A binder for this site must cover exposed hydrophobic side chains while accommodating the charged and polar groups that lie among them. The target is a putative restriction endonuclease domain-containing protein from Cyanophyceae, and the binder is a helical minibinder of 90 residues.

Target sequence: MFAQSQLSNITIDEYLQLELKCDIRHEYIAGQVYAMAGASEAHDIISGNIYVRLRTHLRGSGCRVFSSDMKVKIKLLDIFYYPDISVTCDAQDIEKYFKTRPCLIVEVISPSTARIDRNEKLLNYRQLESLQEYLLVDQEKIKVEIYRKDDQGNWSVKTLGEGDVLNLVSVGLEMTMAEIYEDVEL

Starting binder sequence: SEKARLRRLLGEIVVEALARIKALYPDHADEIGALSKEVIAYFDKIESLSKRRKAVAAVFRVFLMSDDDPDKAIKYLKEARAFVEELANQ

Here is the predicted structure of the unmutated complex.
Amino acid sequence: MFAQSQLSNITIDEYLQLELKCDIRHEYIAGQVYAMAGASEAHDIISGNIYVRLRTHLRGSGCRVFSSDMKVKIKLLDIFYYPDISVTCDAQDIEKYFKTRPCLIVEVISPSTARIDRNEKLLNYRQLESLQEYLLVDQEKIKVEIYRKDDQGNWSVKTLGEGDVLNLVSVGLEMTMAEIYEDVEL
Amino acid sequence: SEKARLRRLLGEIVVEALARIKALYPDHADEIGALSKEVIAYFDKIESLSKRRKAVAAVFRVFLMSDDDPDKAIKYLKEARAFVEELANQ
């Protein structure tokens, strides 16, 4: 459960100022703030495996890869999230403390967060015109869901399991399930 | 217009969010459905983009606070209804 349960009306400017000073990161949803919980060992390892491979692959490309300390803003809804990984390849994505034009977002999920990642966050991340792929990586079993936008703007989902290969077309990177789950105790 | 388009998009988002809440708790679908209809009715009266965003946020709070517990989901959906009603009456 998030710490801040009372409905509030915190402005974007107030939120950004508070986040500069807080020890704990908060997600922001149109005036409401929600404290983020710490990550498990499995979550941290999986996120790191994917981050390193993306960072290495995109070096020198003009694409920038960010970890969970970088906010993503969804302007339509006045939302700020901290996805586990975000990638922007757009030179016009110039804000220092948040990104607005990611092409790829990765979330490592648990049973307790899956409801949010598959519903609220899916709905909201799809509002980013730049977003091409949204990746959900299960931390308790070898399971990856890839949501992908086609040339017509339609979203589809594919589920990958043991033995499959993930193809991130937005960034031109393939990863095996063994690479994603390297050193993870399942 | 851009403003009209954004108002419509926020309406579509709130409807889909409520539908997803209902789908998450099928044993309570009748009660959640009834609450959802009230939320939509109040939401439709809201003209302001800012107030529509806050109304959507109140519905999203159900996902964030329910902890996969249908009793909590209903509690927070009732709070969202009251909040959206308040926004609609401003």

All structures and effects on binding described here are computed, not measured. Each candidate makes one swap in the best design so far, initially the starting binder, and a swap is carried forward only where stated.

## Candidate 1: Tyr25Phe

Binder Tyr25, in a loop, only grazes target Arg115. What does removing its hydroxyl do?

Prediction: The candidate scores below the starting design. Phe25 has no lasting target contact, although binder Phe60 gains one with target Leu123. The contacts do not explain the decline.

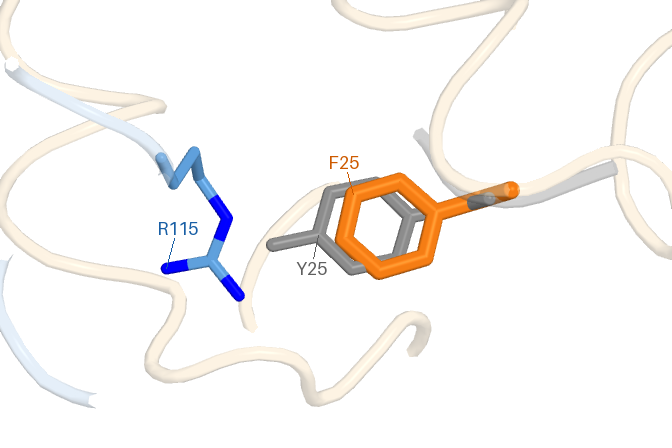
Tyr25Phe beside target Arg115, with the old side chain gray, the new one orange and target residues blue. Each close-up shows one of several predicted models, with close polar atoms joined by dashes; the text counts only contacts that most of the models share.

## Candidate 2: Leu24Glu

Binder Leu24, in helix 1, rests against target Arg115. How does an acid fare here?

Prediction: Predicted affinity falls. Glu24 still touches Arg115 and hydrogen-bonds to target Asn119, but forms no salt bridge. Binder Lys54 and Arg61 lose their hydrogen bonds to the target, which may outweigh that gain.

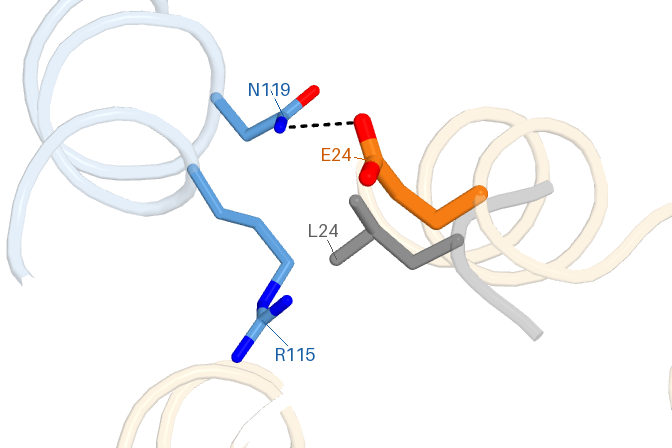
Leu24Glu with target Arg115 and Asn119.

## Candidate 3: Met65Glu

In helix 3, binder Met65 contacts target Ser5. What follows when it becomes glutamate?

Prediction: The calculation disfavors the swap. Glu65 merely brushes target Gln4 and Tyr34, and binder Lys54 and Arg61 again lose hydrogen bonds. A carboxylate without a partner is probably a poor substitute for methionine's packing.

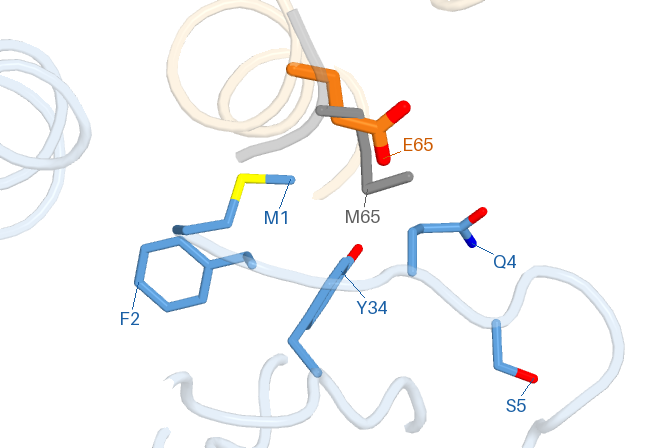
Met65Glu near target Gln4, Ser5 and Tyr34.

## Candidate 4: Phe63Tyr

Binder Phe63, in helix 3, lies against target Asn119, and its backbone hydrogen-bonds to target Arg115. Does adding a hydroxyl matter?

Prediction: The swap is predicted to be tolerated, without benefit. Tyr63 keeps both contacts and reaches target Glu120, but the hydroxyl gains no hydrogen bond to the target, which may be why little changes.

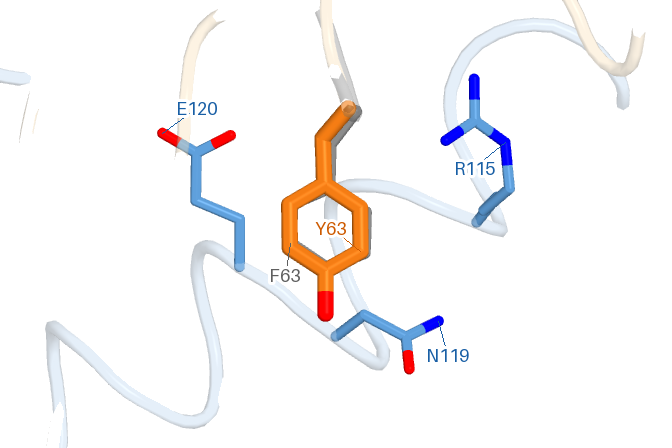
Phe63Tyr with target Arg115, Asn119 and Glu120.

## Candidate 5: Leu6Glu

Binder Leu6, early in helix 1, leans on target Leu76. What happens when it becomes a charged residue?

Prediction: The swap is expected to enhance affinity, and this becomes the best design so far. Glu6 still touches Leu76, while binder Arg5 gains a salt bridge with target Glu129 and binder Ile13 reaches target Leu123. Glutamate's methylenes plausibly preserve the packing while its charge suits the neighborhood of target Lys75.

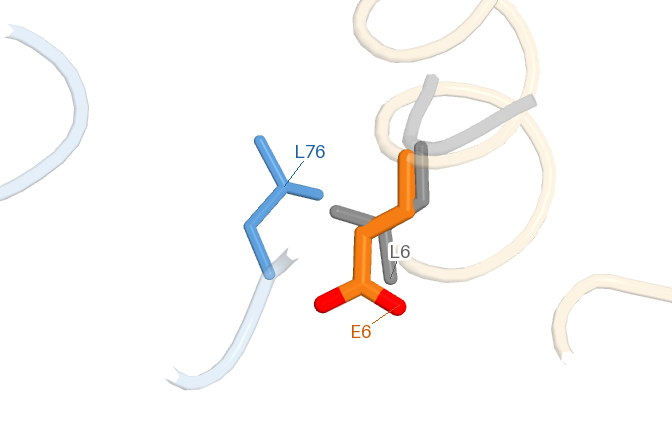
Leu6Glu beside target Leu76.

## Candidate 6: Ala57Met

Binder Ala57, in helix 3, meets target Ile29. How does a long, flexible side chain compare?

Prediction: It scores below the best design so far. Met57 still contacts Ile29, but binder Lys54 and Arg61 lose hydrogen bonds to target Asn9 and Ser5, respectively. Accommodating methionine may unsettle these neighbors.

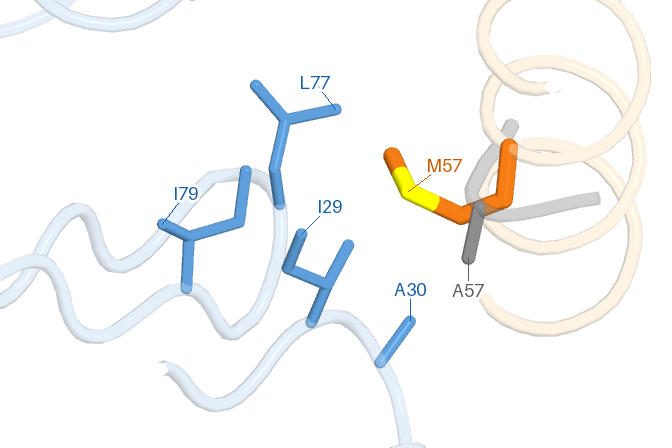
Ala57Met among target Ile29, Ala30, Leu77 and Ile79.

## Candidate 7: Ile13Val

Binder Ile13, in helix 1, touches target Leu77, Leu123 and Gln127. What is the effect of trimming one carbon?

Prediction: Predicted affinity is essentially unchanged. Val13 reaches all three partners, so a smaller branched hydrophobic side chain appears sufficient.

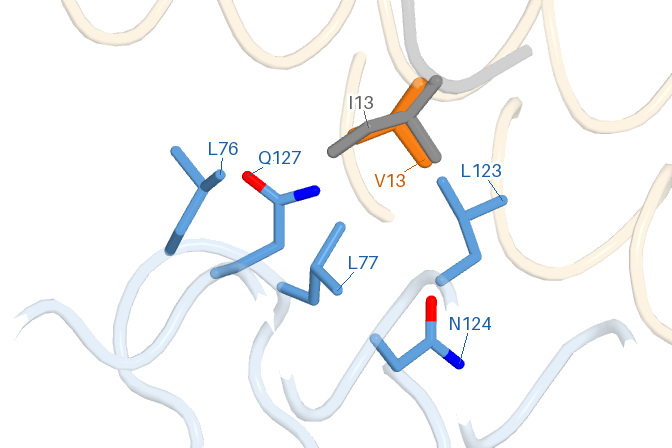
Ile13Val with target Leu77, Leu123 and Gln127.

## Candidate 8: Ala57Leu

Binder Ala57 offers target Ile29 a single methyl group. What if branched leucine takes its place?

Prediction: The candidate scores about level with the best design so far. Leu57 keeps the Ile29 contact, and target Leu77 trades binder Ile13 for binder Val56 and Phe60. These shifts may cancel out, and bulk alone seems not to explain methionine's result.

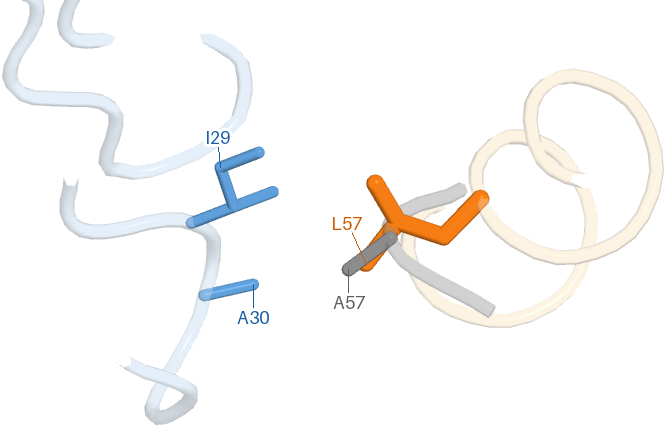
Ala57Leu next to target Ile29 and Ala30.

## Candidate 9: Phe60Tyr

The ring of binder Phe60, in helix 3, sits against target Glu120, Leu123 and Asn124. How does tyrosine do here?

Prediction: The calculation has no clear preference. Tyr60 adds a hydrogen bond to Asn124 but gives up Leu123, perhaps an even exchange of hydrophobic contact for polar contact.

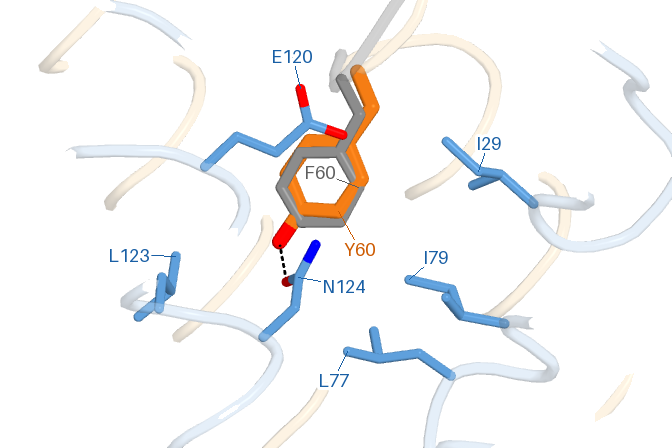
Phe60Tyr with target Glu120, Leu123 and Asn124.

## Candidate 10: Arg53His

Binder Arg53, in helix 3, lies along target Leu76, Leu77 and Asp78 and hydrogen-bonds to the Leu76 backbone. What does histidine change?

Prediction: The swap is predicted to be severely damaging. His53 keeps the backbone bond and adds a hydrogen bond to Asp78, but no longer packs against any of the three. Arginine's long chain apparently supplies coverage that hydrogen bonds do not replace.

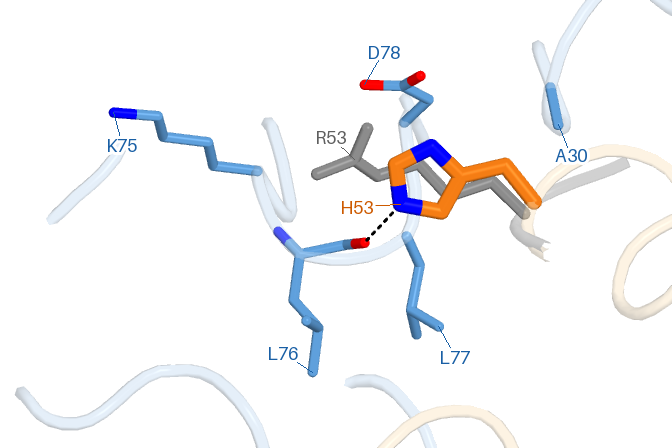
Arg53His alongside target Leu76, Leu77 and Asp78.

## Candidate 11: Leu9Phe

Binder Leu9, in helix 1, presses against target Leu76. How does an aromatic ring fare in its place?

Prediction: Predicted affinity falls sharply. Phe9 still meets Leu76, but binder Arg5 loses its salt bridge and binder Ile13 loses target Leu123. The larger, rigid ring may alter how helix 1 sits.

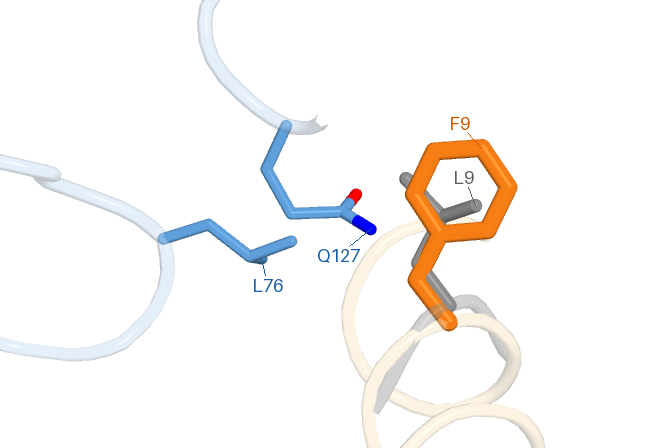
Leu9Phe with target Leu76 and Gln127.

## Candidate 12: Arg61Ser

From helix 3, binder Arg61 hydrogen-bonds to the backbone of target Gln4 and Ser5 and contacts target Leu7. What happens with a short polar residue?

Prediction: The swap is expected to reduce affinity. Ser61 touches only target Phe2, and binder Phe83 also loses Leu7. Serine is probably too short to hold the target's N-terminal segment in the same way.

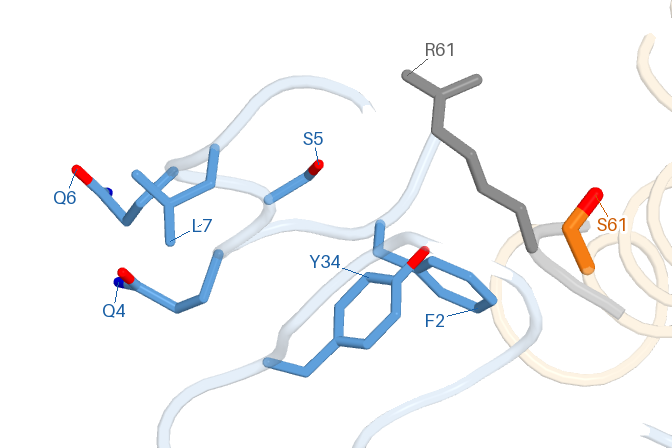
Arg61Ser near target Phe2, Gln4, Ser5 and Leu7.

## Candidate 13: Asp68Ala

Binder Asp68, in a loop, forms a salt bridge with target Arg115. What does removing its charge do?

Prediction: The loss is predicted to be tolerated, with no real change. Ala68 hardly reaches Arg115. The bridge may contribute little, as is common when water competes for both charges.

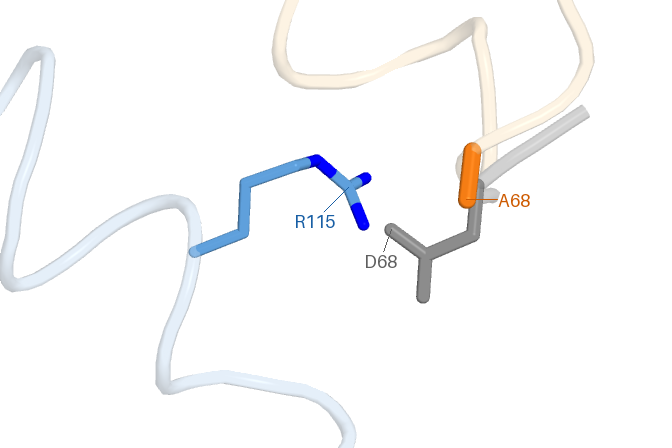
Asp68Ala beside target Arg115.

## Candidate 14: Ile13Ala

Binder Ile13 spans target Leu77, Leu123 and Gln127. What if only a methyl group remains?

Prediction: The calculation strongly disfavors this candidate. Ala13 makes no persistent target contact, and binder Arg61 and Phe83 both lose target Leu7. Taken with valine's result, this suggests that the position needs a minimum of hydrophobic bulk.

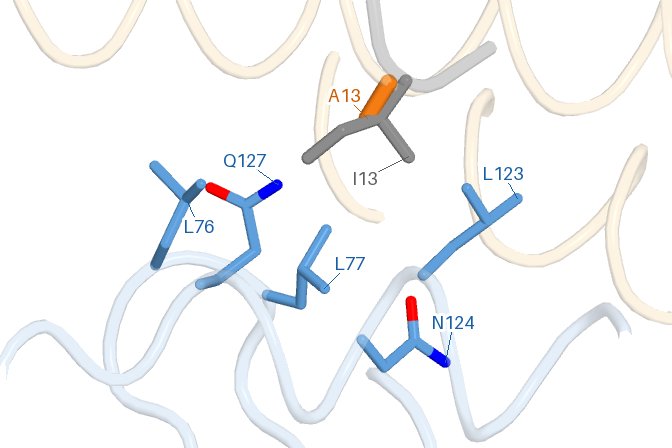
Ile13Ala with target Leu77, Leu123 and Gln127.

## Candidate 15: Glu16Arg

Binder Glu16, in helix 1, rests on target Leu123 and, in some models, pairs with target Arg126. What follows from reversing its charge?

Prediction: The swap is predicted to be highly advantageous and is kept. Arg16 stays on Leu123, while binder Arg20 exchanges a hydrogen bond to target Asn119 for a salt bridge with target Glu120. Binder Ile13 loses target Leu123 and Gln127. The benefit may be indirect: removing an acid one helical turn away could free Arg20 to pair with the target.

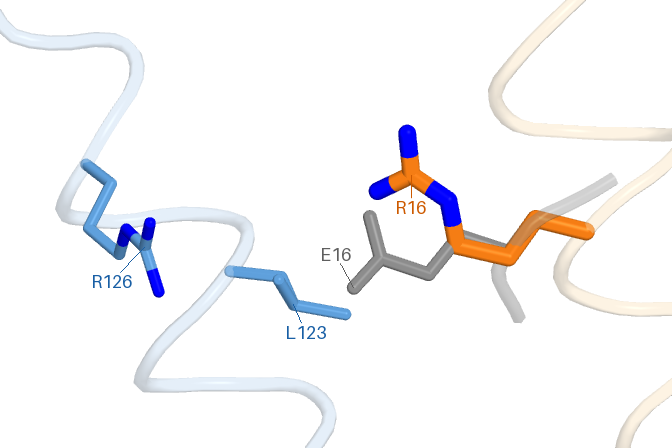
Glu16Arg with target Leu123 and Arg126.

## What this target wants

The best design overall is Leu6Glu + Glu16Arg, which scores far above the start and has a confidently predicted interface.

Final binder sequence: SEKARERRLLGEIVVRALARIKALYPDHADEIGALSKEVIAYFDKIESLSKRRKAVAAVFRVFLMSDDDPDKAIKYLKEARAFVEELANQ

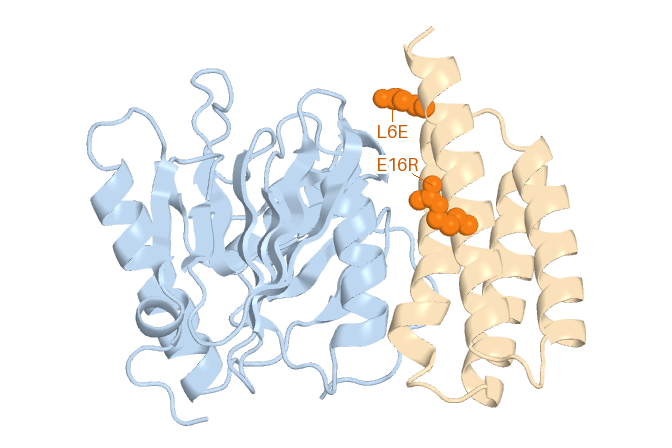
The final complex, with the target pale blue, the binder pale orange and the side chains of Leu6Glu + Glu16Arg as orange spheres.

The predictions favor an interface carried by binder helices 1 and 3. Against target Leu76 and Leu77, they prefer leucine at binder position 9, isoleucine or valine at 13 and arginine at 53. Binder Arg61 provides the reach to bond to the target's N-terminal backbone. Around this packing they favor glutamate at 6 and arginine at 16, and in the final model binder Arg5, Glu6 and Arg20 pair with target Glu129, Lys75 and Glu120, respectively.

On the binder, the calculations accept phenylalanine or tyrosine at 60 and 63, alanine or leucine at 57, and aspartate or alanine at 68. They argue against acids at 24 and 65, phenylalanine at 25, methionine at 57 and serine at 61, and most strongly against phenylalanine at 9, alanine at 13 and histidine at 53.